# Refining a helical minibinder against EthD

The target is the ethyl tert-butyl ether degradation protein EthD from Chitinophagaceae, or possibly one domain of it.

Target sequence: MYKVTVLYEHPTDPDAFEKHFKEHHLPLAQAMARMSRIEITRFETSADGGKPAYYRMAEIFFTSKQVMEETMGSPEGQATINDLHNLTTTGVKILLGNVE

Starting design: MKFEKFTSSELVMLYIQAISMLLDLQKMANNEDSEEGRKELEKRIEAVLAILESIQETLKERQQ

Folding the sequences together gives this model.
């Protein structure tokens, strides 16, 4: 299984982020019919009790790296990736890897 | 086209990297106090947008 992890940095306007994420970004991501599942995390704290380094995480799972590539390269995948600049002005980190 | 030699896997990776760079540049431009610095960052943003468009177009062609 292969995974794309998106770590969202803290937004300047969390209410605006949440509205766009729920109303626009997640529906675009859900249109990627070949993804196996998506998991959404909202971080509460870090292990040292301080502010977490990231605000939210999305984990998008695929049966293989090839399925990930085909899905992310499709019109639906491109629309989801392109929407990141509408969703956030504070940035993201994107990590790709095998689930062991 | 400089992207024709890349595999689809490499193009997806480059696209994701370019999106991350675009967002970083937009953040830097929003925080830039000087007009000259902001204009320079905006030029880099336009260059990254052109790269994104080219990769996207190549990926679309390969999906047929």
């Amino acid at each position: 299984m292969y995974k794309v992890t998106v770590l969202y940095e803290h937004p300047t306007d969390p209410d605006a982020f949440e509205k766009h994420f729920k109303e626009h970004h997640l529906p675009l991501a859900q249109a990627m019919a070949r993804m196996s599942r998506i998991e959404i995390t909202r971080f509460e704290t870090s292990a040292d009790g301080g502010k977490p380094a990231y605000y939210r995480m999305a984990e998008i799972f695929f049966t293989s790296k090839q399925v990930m590539e085909e899905t992310m390269g499709s019109p639906e995948g491109q629309a989801t990736i392109n929407d990141l600049h509408n969703l956030t002005t504070t940035g993201v980190k994107i990590l790709l890897g095998n689930v062991e | 086209m400089k992207f024709e030699k890349f595999t689809s896997s490499e193009l997806v990776m480059l696209y994701i990297q370019a999106i991350s760079m675009l967002l970083d540049l937009q953040k830097m431009a929003n925080n830039e106090d000087s007009e000259e610095g902001r204009k320079e960052l905006e030029k880099r943003i336009e260059a990254v947008l052109a790269i994104l468009e080219s990769i996207q177009e190549t990926l679309k062609e390969r999906q047929q």

The starting design is a 64-residue minibinder with two helices joined by a loop, and the model cannot place it on the target with confidence. All structures and outcomes here are computed rather than measured, with binding predicted from a model's score for the interface. Each step makes replacements in the binder and is judged against the parent sequence, the best design up to that point.

## Step 1: S20V

S20 is on the binder's first helix and, without a settled pose, has no contacts to assign. With valine, the design ranks higher and becomes the parent sequence. V20 rests on I94 in a target strand. Trading a small hydroxyl for a branched hydrocarbon probably gives the helix a hydrophobic foothold.

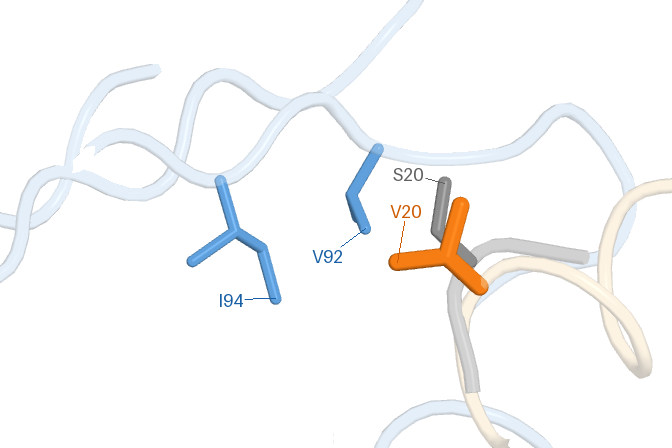
S20V near target V92 and I94, with the old side chain gray, the new one orange and target residues blue. The close-ups each come from a single predicted structure, whose polar contacts are dashed; the discussion ignores those that don't recur across predictions.

## Step 2: D33K

D33, in the binder's loop, makes no consistent contact with the target. Reversing its charge is predicted to be tolerated without gain, and aspartate stays. Lysine finds no partner either, which likely explains the indifference, although binder V12 now touches target E69.

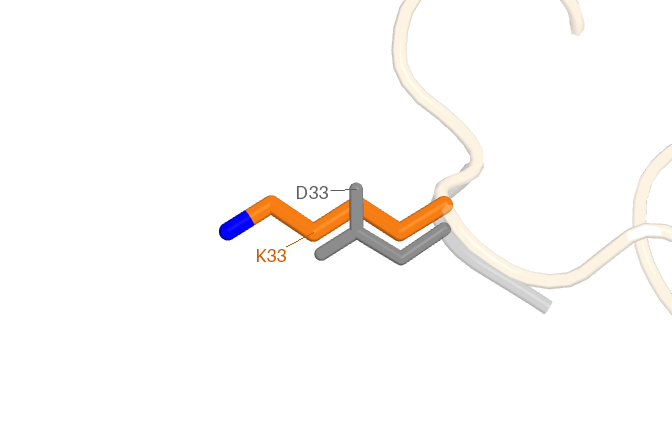
D33K, with no target residue near enough to draw.

## Step 3: Q56T

Q56, on the second helix, only grazes target Q78. The threonine variant ranks level with the parent sequence and is set aside. T56 does hydrogen-bond to Q78, but such a bond may do little more than replace one to water.

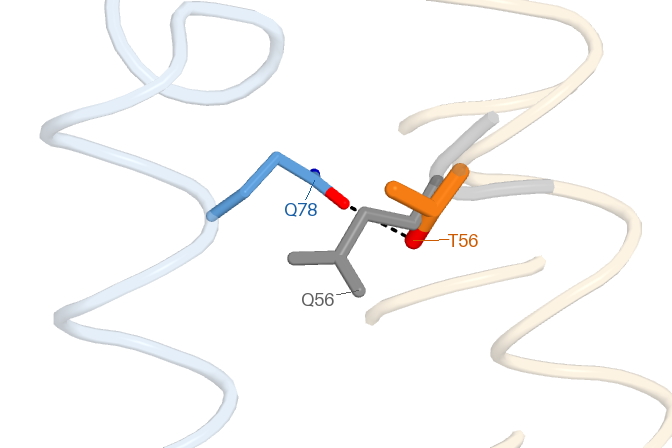
Q56T beside target Q78.

## Step 4: Y15L

Y15, on the first helix, lies against Q78 and I81 of a target helix. Leucine is far superior by the score and is carried forward. L15 keeps the I81 contact, while binder V12 meets target E69, binder Q56 packs against Q78, and binder K27 hydrogen-bonds to the backbone of target T90. With gains so widely spread, I suspect the bulky ring was keeping the helices from seating.

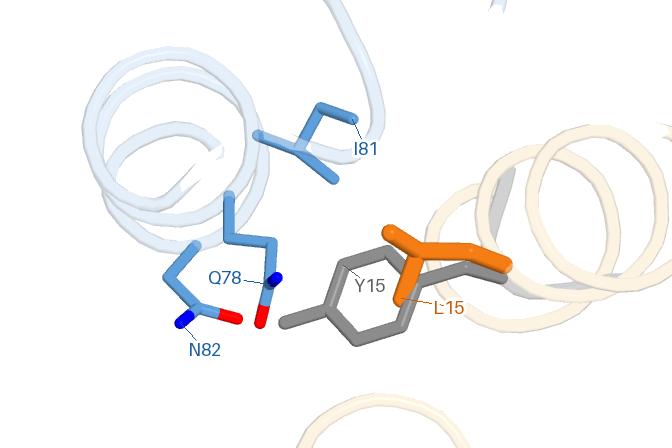
Y15L with target Q78, I81 and N82.

## Step 5: V12A

V12, early in the first helix, leans on target E69. With alanine the modelled interaction gets weaker, so valine stays. A12 touches target E69 and M72, and binder M13 and L15 pick up contacts too, so the contacts do not explain the decline. Alanine may simply bury too little surface.

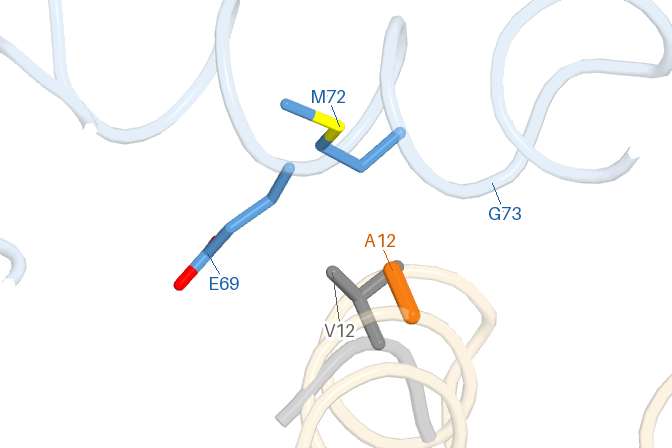
V12A with target E69, M72 and G73.

## Step 6: L59A

L59, on the second helix, makes only glancing contact with target G73 and Q78. Alanine is predicted to be severely damaging and is rejected. The model can no longer place the binder reliably. Such light contacts hardly account for that; leucine may also brace the binder's helices against each other.

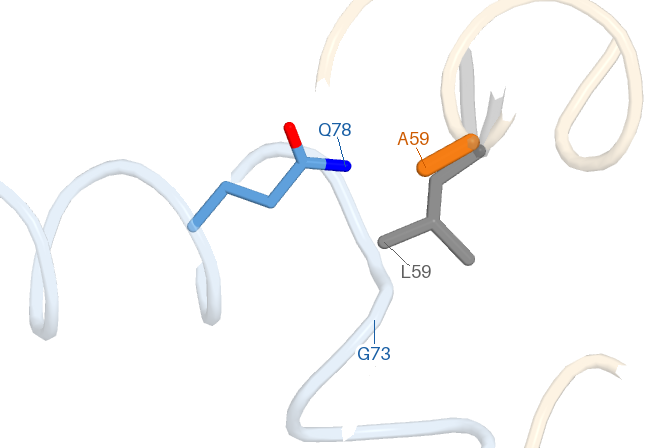
L59A, superimposed on the parent pose, with target G73 and Q78.

## Step 7: V12L

Binder V12, still against target E69, now becomes leucine. The ranking is essentially unchanged, and valine is retained. L12 reaches target M72 as well and binder L23 meets target G91, but the K27 bond to T90 and the Q56 packing on Q78 disappear. Gains and losses may cancel.

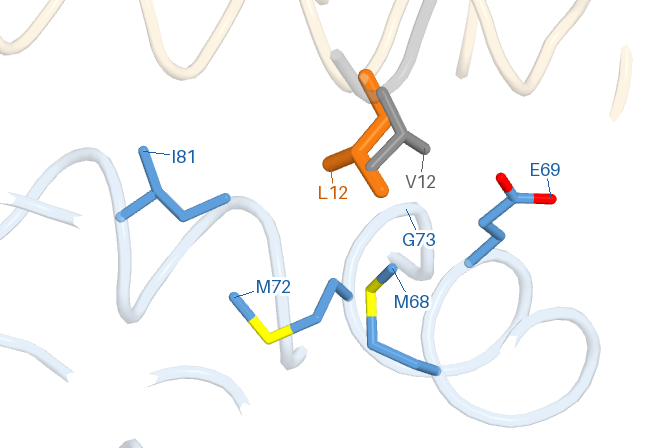
V12L with target M68, E69, M72, G73 and I81.

## Step 8: K60L

K60, on the second helix, just brushes target Q78. Leucine is computed to be neutral and is not adopted. L60 packs against target P75 and Q78, while binder Q63 contacts target S74 and hydrogen-bonds to the E70 backbone. These additions, perhaps too peripheral, bring no predicted benefit.

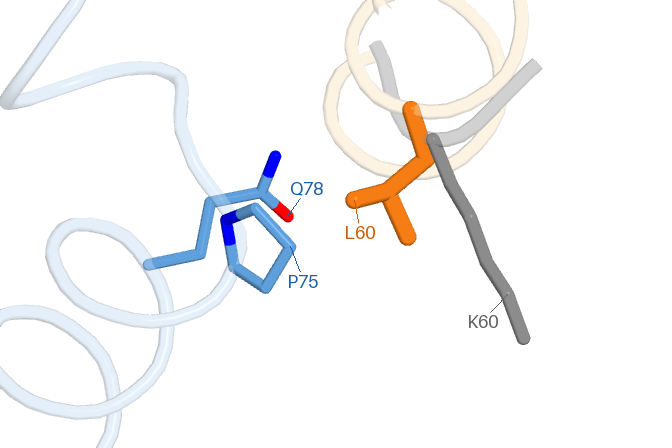
K60L with target P75 and Q78.

## Step 9: L23V

L23, on the first helix, sits among target L84, H85, T88 and V92, where a helix runs through a loop into a strand. Valine ranks higher and joins the parent sequence. V23 touches H85, T88, T89, G91 and V92. Binder I19 gains target N82 and H85, and binder L15 gains Q78, though V12 leaves E69. The shorter side chain plausibly lets the helix settle closer to the loop.

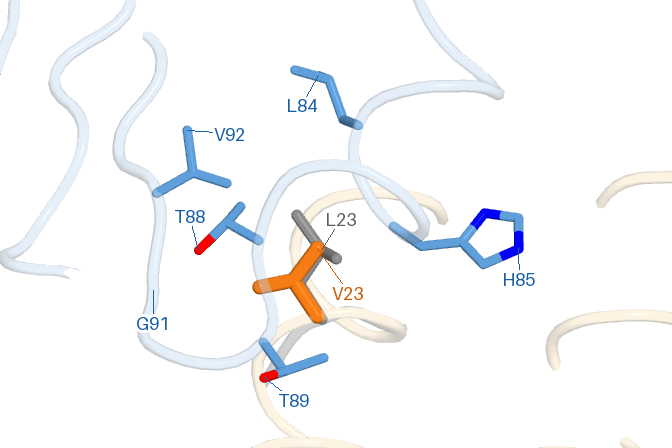
L23V among target L84, H85, T88, T89, G91 and V92.

## Step 10: V23H

Binder V23, nestled against target H85 and the loop beyond it, becomes histidine. The variant is far inferior by the score, and valine remains. H23 hydrogen-bonds to the backbone of target L84 and T88, and binder D24 forms a salt bridge with target K93. However, the L15 and I19 contacts gained in the previous step vanish. A large polar ring probably props the helix away, at a cost the new bonds cannot repay.

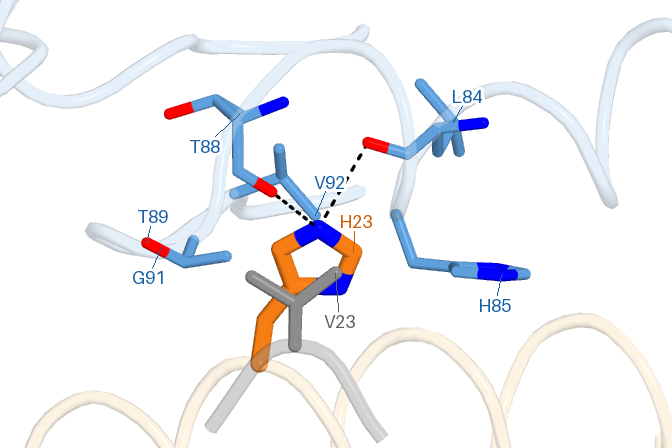
V23H among target L84, H85, T88, T89, G91 and V92.

## Step 11: I19A/Q26M

On the first helix, I19 contacts target I81, N82, L84 and H85, and Q26 contacts target H85 and T89. Together the replacements are predicted to be advantageous, and both are kept. A19 only skims I81 and L84, while M26 keeps glutamine's partners. Binder I16, V20 and V23 gain target I81, V92 and L84, respectively, though binder Q56 loses hydrogen bonds to Q78 and N82. Alanine may allow a closer approach, or methionine may pack better; the two cannot be separated here.

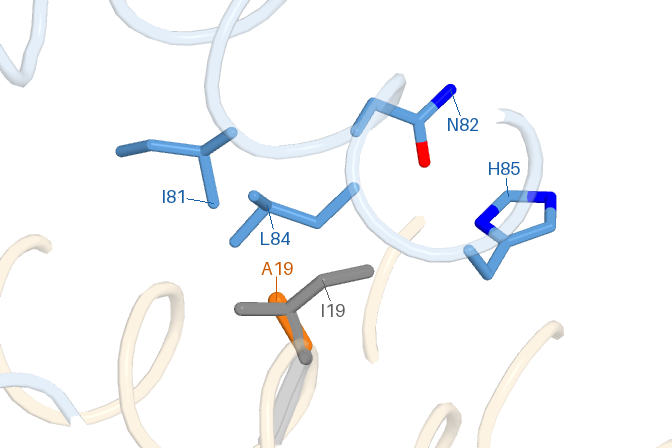
I19A with target I81, N82, L84 and H85.

## Step 12: D24I/L59M

D24, on the first helix, is barely in reach of target G91, and L59, on the second, now rests on target Q78. The modelled interaction gets much weaker, and neither replacement is kept. I24 has no stable partner, while M59 touches G73 and Q78. The pose shifts, pulling binder V12, I16 and V20 off target M72, I81 and V92. Losing that hydrophobic packing is the likely cost, and either replacement could be responsible.

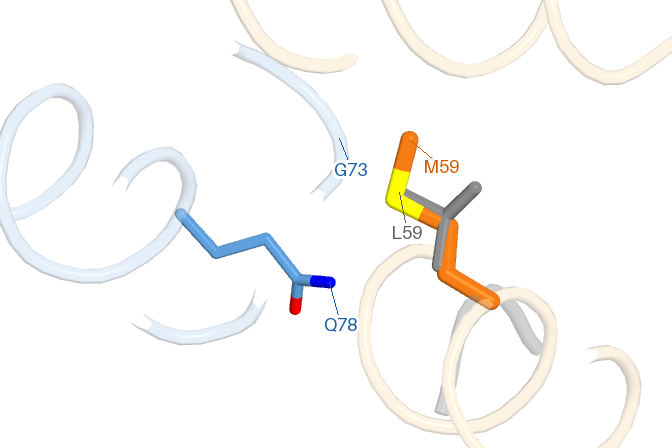
L59M with target G73 and Q78.

## Step 13: K27I

Binder K27 forms a salt bridge with target E9 and packs against target T90. Isoleucine ranks lower, so lysine stays. I27 touches T89 and T90 but cannot pair with E9, and binder M26 and N30 lose their packing and hydrogen bond, respectively, to T89. The charge pair probably helps secure this end of the helix.

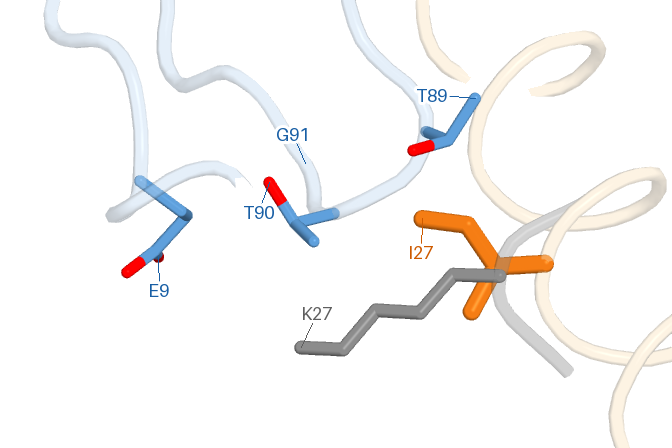
K27I with target E9, T89, T90 and G91.

## Step 14: L49K/Q56M

On the second helix, L49 scarcely meets target H85, and Q56 lies against target Q78. The pair is computed to be favorable and enters the parent sequence. K49 remains marginal, whereas M56 spans Q78 and N82. Binder L52 gains N82 and binder K60 gains Q78, although I16 leaves target I81. Fuller packing of the second helix is a plausible cause, but neither replacement is tested alone.

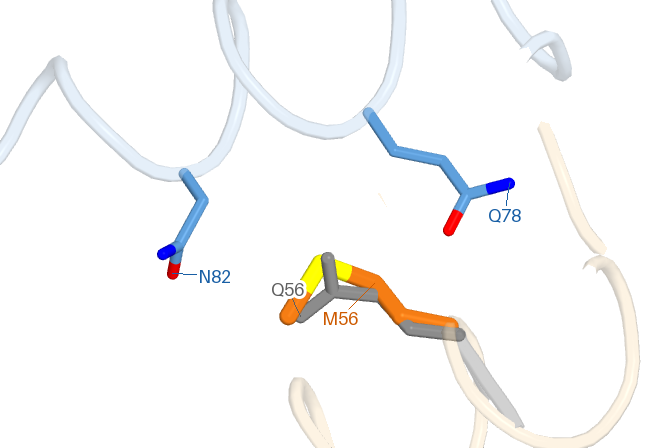
Q56M with target Q78 and N82.

## Step 15: L59A

Alanine is tried at binder position 59 in this newer background, where leucine packs against target Q78. The variant is inferior by the score, and leucine stays. A59 hardly reaches Q78, suggesting that the lost bulk matters. The penalty is milder than in step 6, perhaps because the rest of the interface now holds the pose.

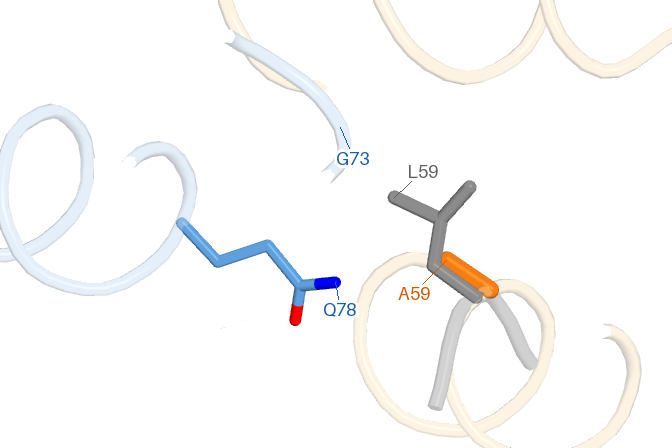
L59A with target G73 and Q78.

## Step 16: L22Q/K27L

On the first helix, L22 rests on target H85, while K27 pairs with target E9 and touches T90. The combination is computed to be unfavorable and is dropped. Q22 keeps the H85 packing and adds a hydrogen bond to it. L27 touches T89 and T90, but the salt bridge is gone, as is binder N30's bond to T89. The echo of step 13 points toward the missing lysine, though Q22 may contribute.

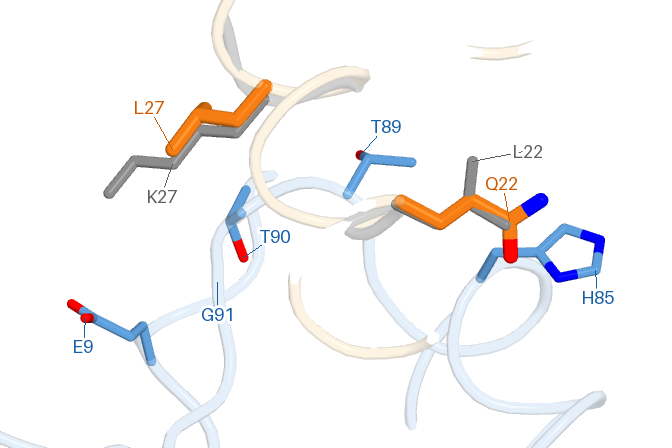
L22Q/K27L with target E9, H85, T89, T90 and G91.

## Step 17: I16L

I16, on the first helix, packs against target I94. Leucine is predicted to be tolerated but no better, so the parent sequence stands. L16 contacts target I81 instead, and binder A19 loses its contact with I81. This looks like an even exchange of hydrophobic partners.

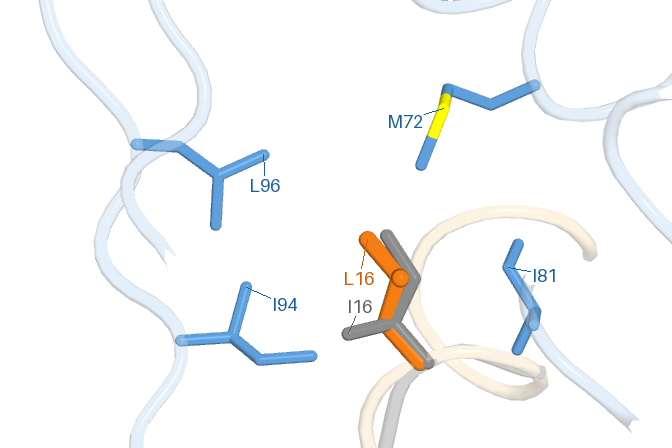
I16L with target M72, I81, I94 and L96.

## The final design

The best design comes from step 14 and carries Y15L/I19A/V20 packing through the full set of replacements Y15L/I19A/S20V/L23V/Q26M/L49K/Q56M. It ranks far above the start and has a confidently predicted interface.

Final sequence: MKFEKFTSSELVMLLIQAAVMLVDLMKMANNEDSEEGRKELEKRIEAVKAILESIMETLKERQQ

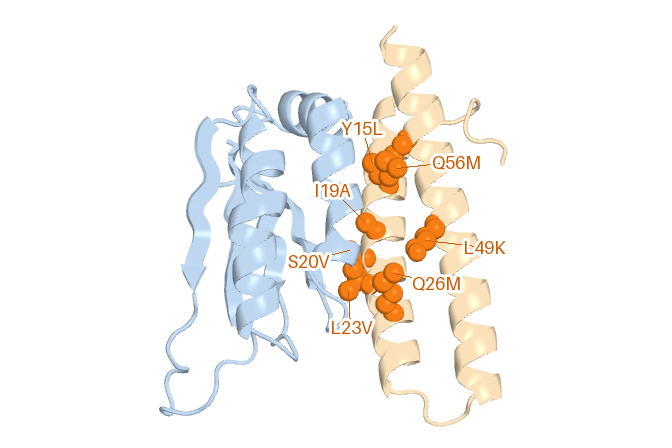
The final complex, with the target pale blue, the binder pale orange and the side chains that differ from the start as orange spheres.

## What this target wants

The predictions favor a first helix with a compact, nonpolar face. Binder V12, M13, L15, I16, A19 and V20 cover target M72, I81, V92, I94 and L96. Position 15 does better with leucine than tyrosine, position 20 with valine than serine, and position 12 accepts valine or leucine. At position 23, small, branched valine best fits the hollow running from target L84 to V92, with binder L22 and M26 alongside on target H85.

Polar contacts flank this patch. Binder S9 hydrogen-bonds to target E69, binder N30 to target T89, and binder K27 supplies a positive charge for target E9. On the second helix, L52, M56, L59 and K60 cover target Q78 and N82, with leucine the preferred residue tried at 59.

The predictions argue against bulky rings at 15 or 23, alanine at 12 or 59, aliphatic replacements for K27, and the D24I/L59M pair. Added hydrogen bonds alone are a poor guide here, since the model appears to reward close packing along the helices more.